Designing a minibinder against a Salmonella DUF5655 protein

The target was a DUF5655 domain-containing protein from Salmonella enterica, possibly a single domain of it. Its site comprised a group of strands and neighboring loops, with aromatic side chains set among basic ones.

Target sequence: AVVENSPQHIIATGSVSNGKRHTRTQREQLSSASPALLSLYEQLKSYVLSLSDEVQFKELKLYDAFRLIRNFLCVAVYPVTDPHLRLWLKINPQHIQLEEGFSRDVTHIGHWGTGDVELIVRNEHDLDKAKLLIEKDRK

Starting binder, three helices and 67 residues: MEMSREEIVEELIRLALRLKEEGEDDLYRLVAYFLMYVDDNEGMSEEEFRRAFEEFKRRFERLKRAQ

A model of the two together, with the target as the first chain:
């Protein structure tokens, strides 16, 4: 009721005390990563950059993005309780075999374009599976 | 006095970071995906942006109520 007078109440409501110090950007999350998770991240980054000299790497506060004409892969680091990389690909989930615990159709949550797939990458085996999907997304 | 596109994007980034920290995973995804869309469509007109932002707000409130 009282909170519906401005678009800011949807966007800006929340704790104001030390909010900047309590929220962790992508760089801060990466700095908290274990050596194993950092190695996994660097392997992903190296692989994606190797796909083409034209791939641009963008560091953003919420995630990192790899871009040709448009972003084709975004990655966020989750370093603490259940360490993993979370990847978002622009591939149609109907064209792949979704695997519980690894790949998930997320088009129904915030779809703003053609189908989206979220991957959870915890280890090198998961990364190998992700590479196959990234190759498919590149086309 | 409407917020500029840039001000809205900055506020959404702050919101997304809070949602991630609070464990509000589905709400976080909705904000992050909208921001990814904006990033991919930097050339969209102010009218297009406003329409997308109004739709985003409707979806955000709907999802928040469903939880």
């Amino acid at each position: 009721a009282v909170v519906e007078n401005s678009p800011q109440h949807i966007i800006a409501t929340g704790s104001v005390s030390n909010g900047k110090r309590h929220t962790r950007t992508q760089r801060e999350q990466l700095s908290s990563a274990s050596p194993a998770l950092l190695s996994l991240y660097e392997q992903l980054k190296s692989y994606v950059l190797s796909l083409s000299d034209e791939v641009q790497f963008k560091e953003l506060k919420l995630y990192d993005a790899f871009r040709l004409i448009r972003n084709f892969l975004c990655v966020a680091v989750y370093p603490v309780t259940d360490p993993h990389l979370r990847l978002w690909l622009k591939i149609n989930p109907q064209h792949i075999q979704l695997e519980e615990g690894f790949s998930r159709d997320v088009t129904h949550i915030g779809h703003w374009g053609t189908g989206d797939v979220e991957l959870i990458v915890r280890n090198e085996h998961d990364l190998d599976k992700a590479k196959l999907l990234i190759e498919k997304d590149r086309k | 006095m409407e917020m500029s596109r840039e001000e809205i994007v900055e506020e959404l980034i702050r919101l997304a970071l809070r949602l991630k920290e609070e464990g509000e995973d589905d709400l976080y995804r909705l904000v992050a995906y909208f921001l990814m869309y904006v990033d991919d469509n930097e050339g969209m007109s102010e009218e297009e942006f406003r329409r997308a932002f109004e739709e985003f707000k409707r979806r955000f409130e709907r999802l928040k109520r469903a939880q």

All structures were modeled, and every statement about binding is a prediction from those models, not a measurement. Each variant was built on and compared with the best design so far, called the reference.

The phenylalanine 56 to alanine variant, in helix 3, behaved in the model as a severely compromised binder. The ring had rested against target Trp112, and with alanine the binder could not be placed reliably. A methyl group was probably too small to cover the tryptophan or support the surrounding helices.

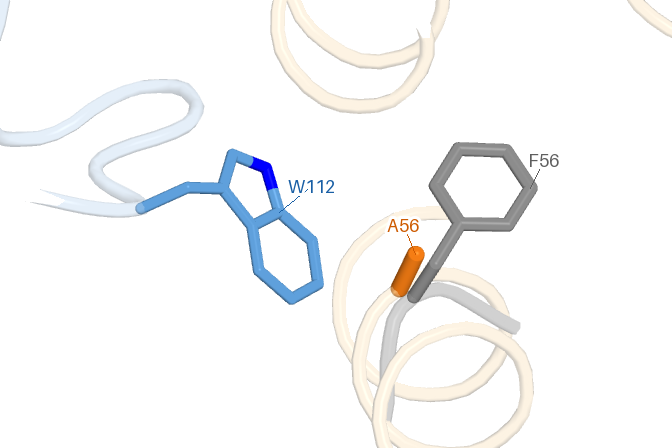
Phenylalanine 56 to alanine, overlaid on the reference pose, with the old side chain gray, the new one orange and target Trp112 blue. These views use one predicted model apiece and draw its polar contacts as dashes; the description keeps to bonds found in a majority of the models.

As a result of mutating aspartate 26 to tyrosine, in helix 2, predicted affinity fell sharply. The aspartate had formed a salt bridge with target Arg104, which a neutral ring cannot do. That loss may explain why no trustworthy binding pose emerged.

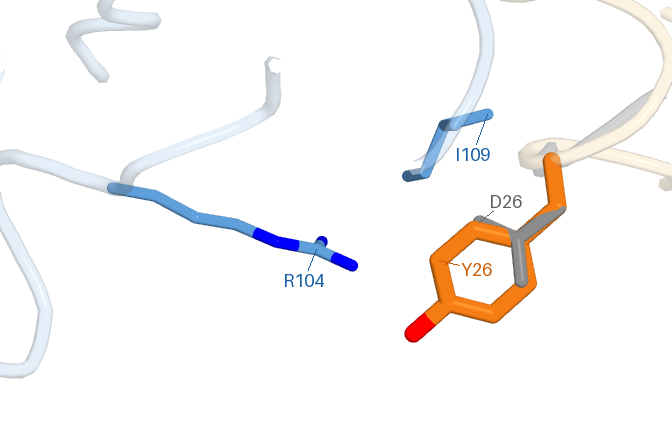
Aspartate 26 to tyrosine, overlaid on the reference pose, with target Arg104 and Ile109.

For glutamate 21 to phenylalanine, in helix 1, expected binding was weaker than the reference's. Both side chains lay against target His22, so the ring found no new partner. Elsewhere, binder Glu11 left target Ile11 while Glu42 paired with target Lys58, leaving no clear explanation.

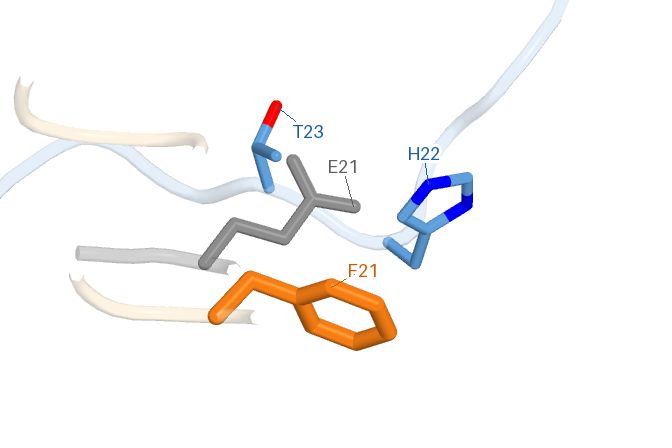
Glutamate 21 to phenylalanine, with target His22 and Thr23.

The tyrosine 37 to alanine variant, in helix 2, was modeled as equivalent to the reference. Alanine still touched target Trp112, suggesting that this position, unlike 56, did not need a large side chain. Tyrosine stayed.

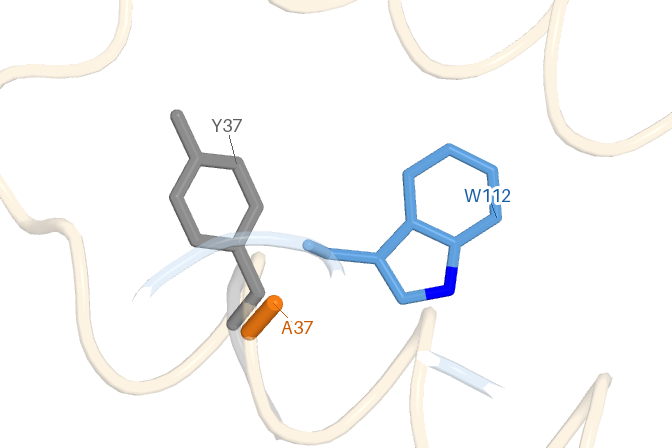
Tyrosine 37 to alanine, with target Trp112.

With arginine 14 changed to glutamate, in helix 1, predicted affinity increased. Arginine had no consistent partner and glutamate only grazed target Thr23, although binder Lys20 gained a hydrogen bond to target Gln29. Negative charge may have suited this basic stretch of the target better. This variant became the reference.

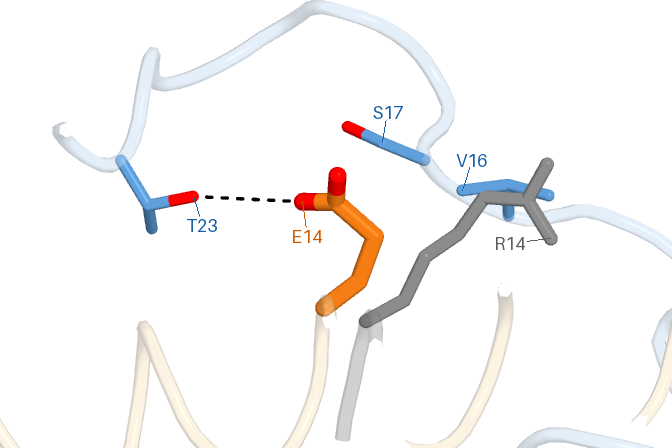
Arginine 14 to glutamate, with target Val16, Ser17 and Thr23.

For leucine 17 to methionine in helix 1 with arginine 29 to tyrosine in helix 2, expected binding was much weaker. Methionine kept leucine's contacts with target Thr23, Thr25 and Leu62. Tyrosine gave up a salt bridge to target Glu118, but removed positive charge near Arg86 and Arg104 and added Trp88 and Val106 to the existing Ile109 contact. Binder Lys20 lost its new hydrogen bond, but the contacts hardly accounted for so large a drop.

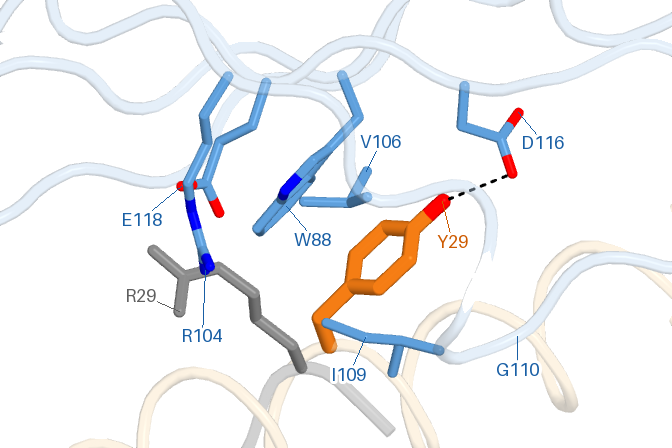
Arginine 29 to tyrosine, with target Trp88, Arg104, Val106, Ile109 and Glu118.

The variant combining alanine 16 to glycine, in helix 1, with arginine 29 to tyrosine was predicted to be an improved binder. Glycine mostly withdrew from target Leu62, tyrosine again met Trp88, Val106 and Ile109, and binder Asp25 gained a hydrogen bond to target Tyr78. A neutral ring seemed suited to a greasy patch bordered by arginines, yet the same tyrosine had just fared badly with another partner, so neither mutation could take sole credit. Both were carried forward.

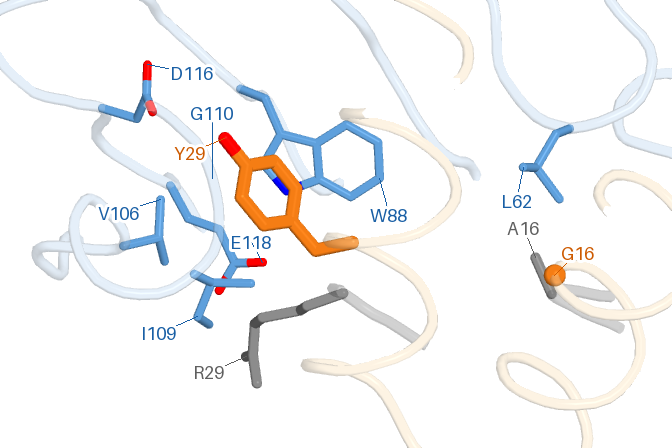
Arginine 29 to tyrosine and alanine 16 to glycine, with target Leu62, Trp88, Val106 and Ile109.

After mutation of leucine 15 to asparagine, tyrosine 29 to valine and phenylalanine 60 to tryptophan, computed affinity decreased. Positions 15 and 60, in helices 1 and 3, both lost touch with target Ile10. The shorter valine kept Trp88 and Ile109 but no longer reached Val106. Reduced hydrophobic contact was a plausible cause, though no mutation was isolated.

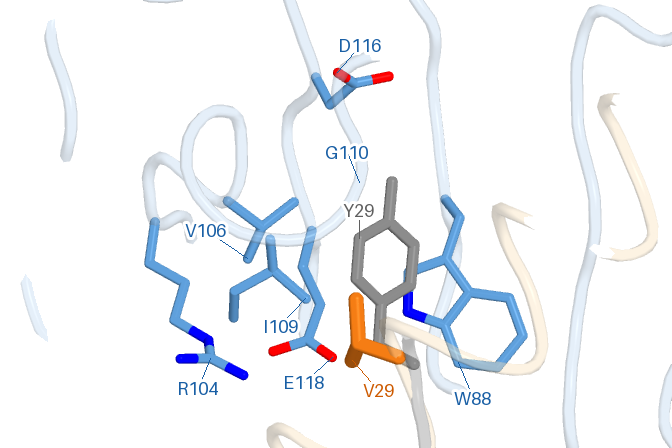
Tyrosine 29 to valine, with target Trp88, Val106 and Ile109.

For leucine 17 to methionine alone, expected binding was on par with the reference's. The similarly sized side chain kept target Thr23, Thr25 and Leu62 while losing Arg24. Methionine was therefore tolerated in this background, and the earlier drop could not simply be blamed on it. Leucine remained.

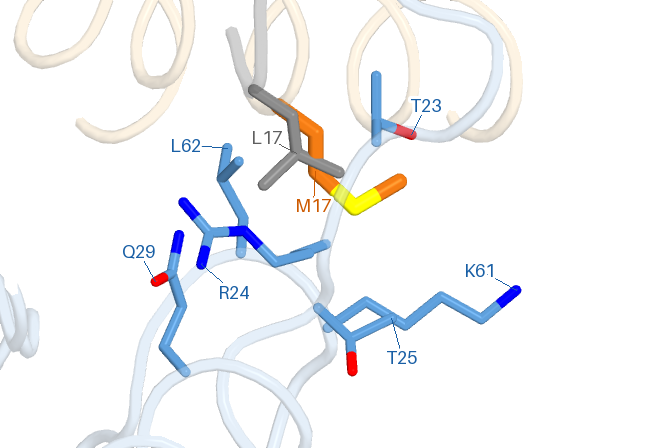
Leucine 17 to methionine, with target Thr23, Arg24, Thr25 and Leu62.

The variant with glutamate 22 to aspartate and arginine 59 to glutamine behaved, in the prediction, much like the reference. Position 22, in helix 1, had no lasting target contact either way. In helix 3, glutamine preserved arginine's contact with target Trp112 and added a hydrogen bond to the His111 backbone, so the positive charge appeared dispensable. Neither mutation was kept.

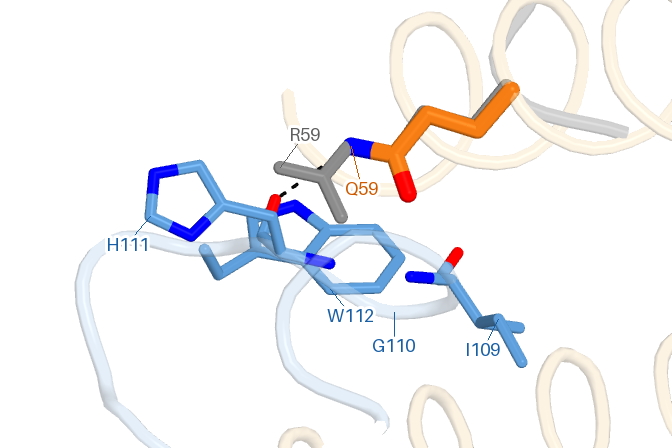
Arginine 59 to glutamine, with target His111 and Trp112.

As a result of tyrosine 28 to leucine, tyrosine 33 to serine and glutamate 55 to aspartate, predicted affinity rose. In helix 2, leucine retained target Leu62 and Trp88 but surrendered Ala76, Tyr78 and a hydrogen bond to the Leu62 backbone. Position 33 traded ring contacts with target Gly110, His111 and Asp116 for a hydrogen bond from its own backbone to Thr114. In helix 3, position 55 exchanged contact with target Trp112 for a hydrogen bond to His111. Smaller side chains may have let the helices settle closer, though their separate contributions were unknown. All three entered the reference.

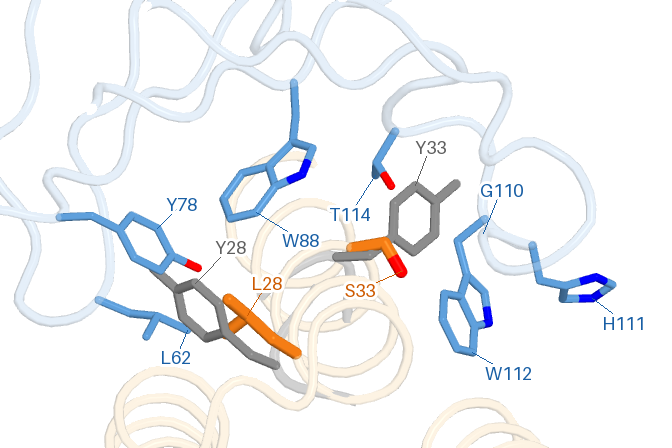
Tyrosine 28 to leucine and tyrosine 33 to serine, with target Leu62, Tyr78, Trp88, His111 and Thr114.

For leucine 12 to isoleucine, in helix 1, expected binding was essentially unchanged. A glancing contact moved from target Ile11 to Ile10, a minor matter for a conservative swap at the interface's edge. The reference stood.

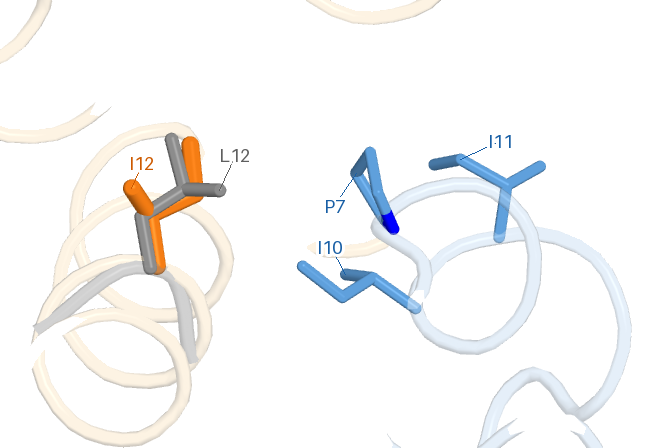
Leucine 12 to isoleucine, with target Pro7, Ile10 and Ile11.

The leucine 17 to arginine and leucine 30 to tyrosine variant was modeled as a far poorer binder. Leucine 17 had nestled among target Thr23, Arg24, Thr25 and Leu62, whereas arginine only brushed Arg24. In helix 2, the tyrosine kept target Ile109 and Trp112, adding Gly110 and a hydrogen bond to Trp112, but the whole binder shifted. Positive charge beside Arg24 or extra bulk at 30 could have displaced it.

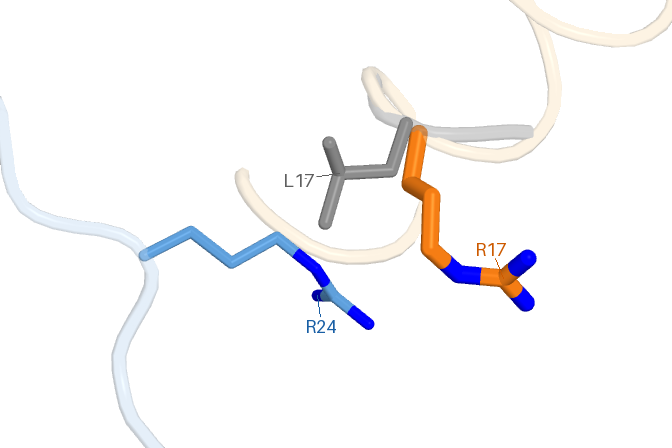
Leucine 17 to arginine, with the previous binder overlaid on the new pose, beside target Arg24.

With leucine 17 to tryptophan, leucine 28 to tyrosine and glutamate 61 to glycine, predicted affinity declined. Tryptophan lost target Thr23 but reached Gln29 and Lys61 and hydrogen bonded to the backbone of Arg24 and Lys61. Tyrosine recovered its former contacts, while position 61, previously without a partner, just met target Asn5. However, binder Ala32 lost target Tyr63 and Trp88. The large rings may have propped the interface open, or glycine may have weakened helix 3.

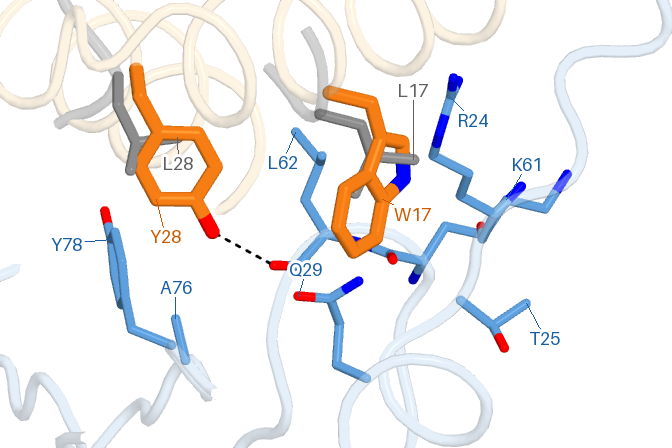
Leucine 17 to tryptophan and leucine 28 to tyrosine, with target Arg24, Lys61, Leu62 and Tyr78.

For phenylalanine 53 to methionine, in helix 3, expected binding matched the reference's. The contact moved from target Ile11 to Pro7, suggesting that either hydrophobic side chain could serve here. Phenylalanine stayed.

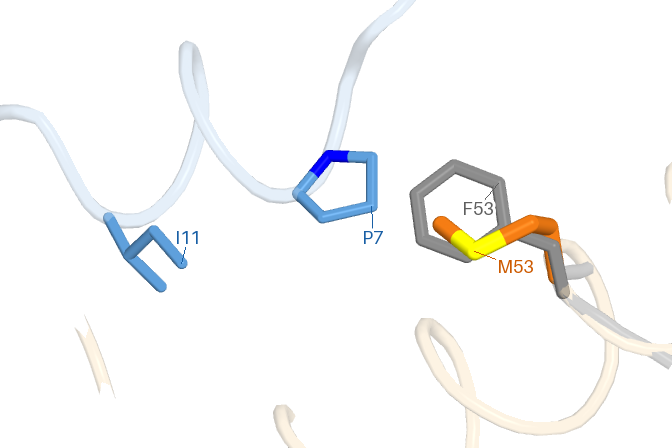
Phenylalanine 53 to methionine, with target Pro7 and Ile11.

The helix 3 variant with aspartate 55 to asparagine, phenylalanine 56 to methionine and lysine 57 to histidine was computed to bind about as well as the reference. Asparagine lost the hydrogen bond to target His111, while histidine reached Asn5 and Ile10, which lysine had not. Methionine maintained contact with target Trp112, so, given the alanine result, hydrophobic bulk probably mattered more at 56 than aromaticity. These mutations were not retained.

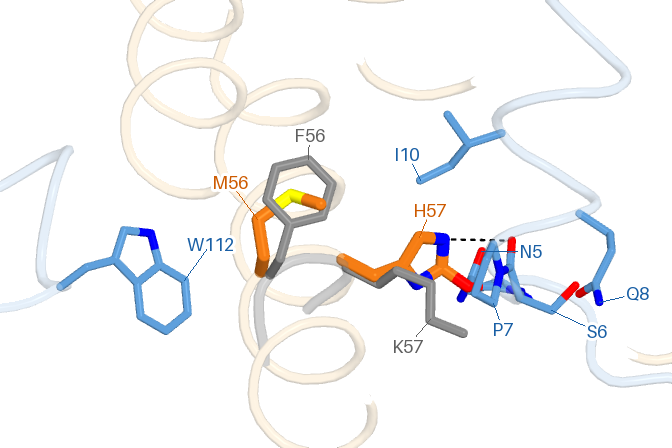
Lysine 57 to histidine and phenylalanine 56 to methionine, with target Asn5, Ile10 and Trp112.

The best design overall carried glutamate 14, glycine 16, leucine 28, tyrosine 29, serine 33 and aspartate 55. It was predicted to bind far better than the starting design, with a confidently modeled interface.

Final sequence: MEMSREEIVEELIELGLRLKEEGEDDLLYLVASFLMYVDDNEGMSEEEFRRAFEDFKRRFERLKRAQ

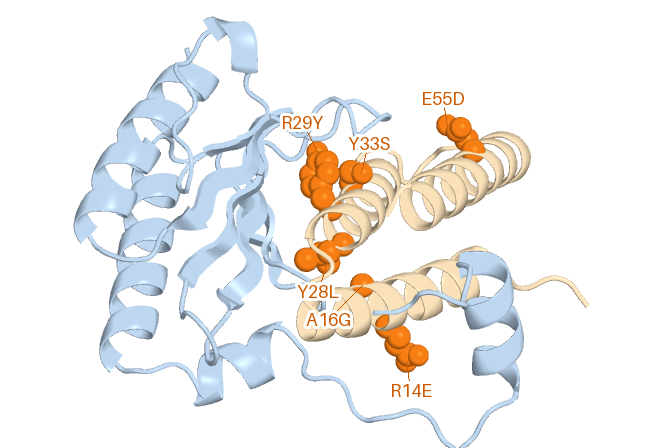
The final complex, with the target pale blue, the binder pale orange and the mutated side chains as orange spheres.

Overall, the predictions favored a hydrophobic center bordered by acidic side chains. In helix 2, binder Leu28, Tyr29, Ala32 and Met36 covered target Trp88 and its neighbors, with a small serine at 33. Target Trp112 was surrounded by binder Leu30, Phe34, Tyr37, Phe56 and Arg59, of which 56 appeared to need a sizable hydrophobe while 37 could shrink. Position 17 suited leucine or, in one background, methionine against target Leu62.

Around that center, binder Asp26 paired with target Arg104, Asp25 with Arg86, and Asp39 with Lys58 and Arg67, though only Asp26 was tested. Glutamate was favored over arginine at 14. The predictions argued against alanine at 56, tyrosine at 26 and phenylalanine at 21 and, less certainly because other mutations accompanied them, against arginine or tryptophan at 17 and large rings at 28 and 30.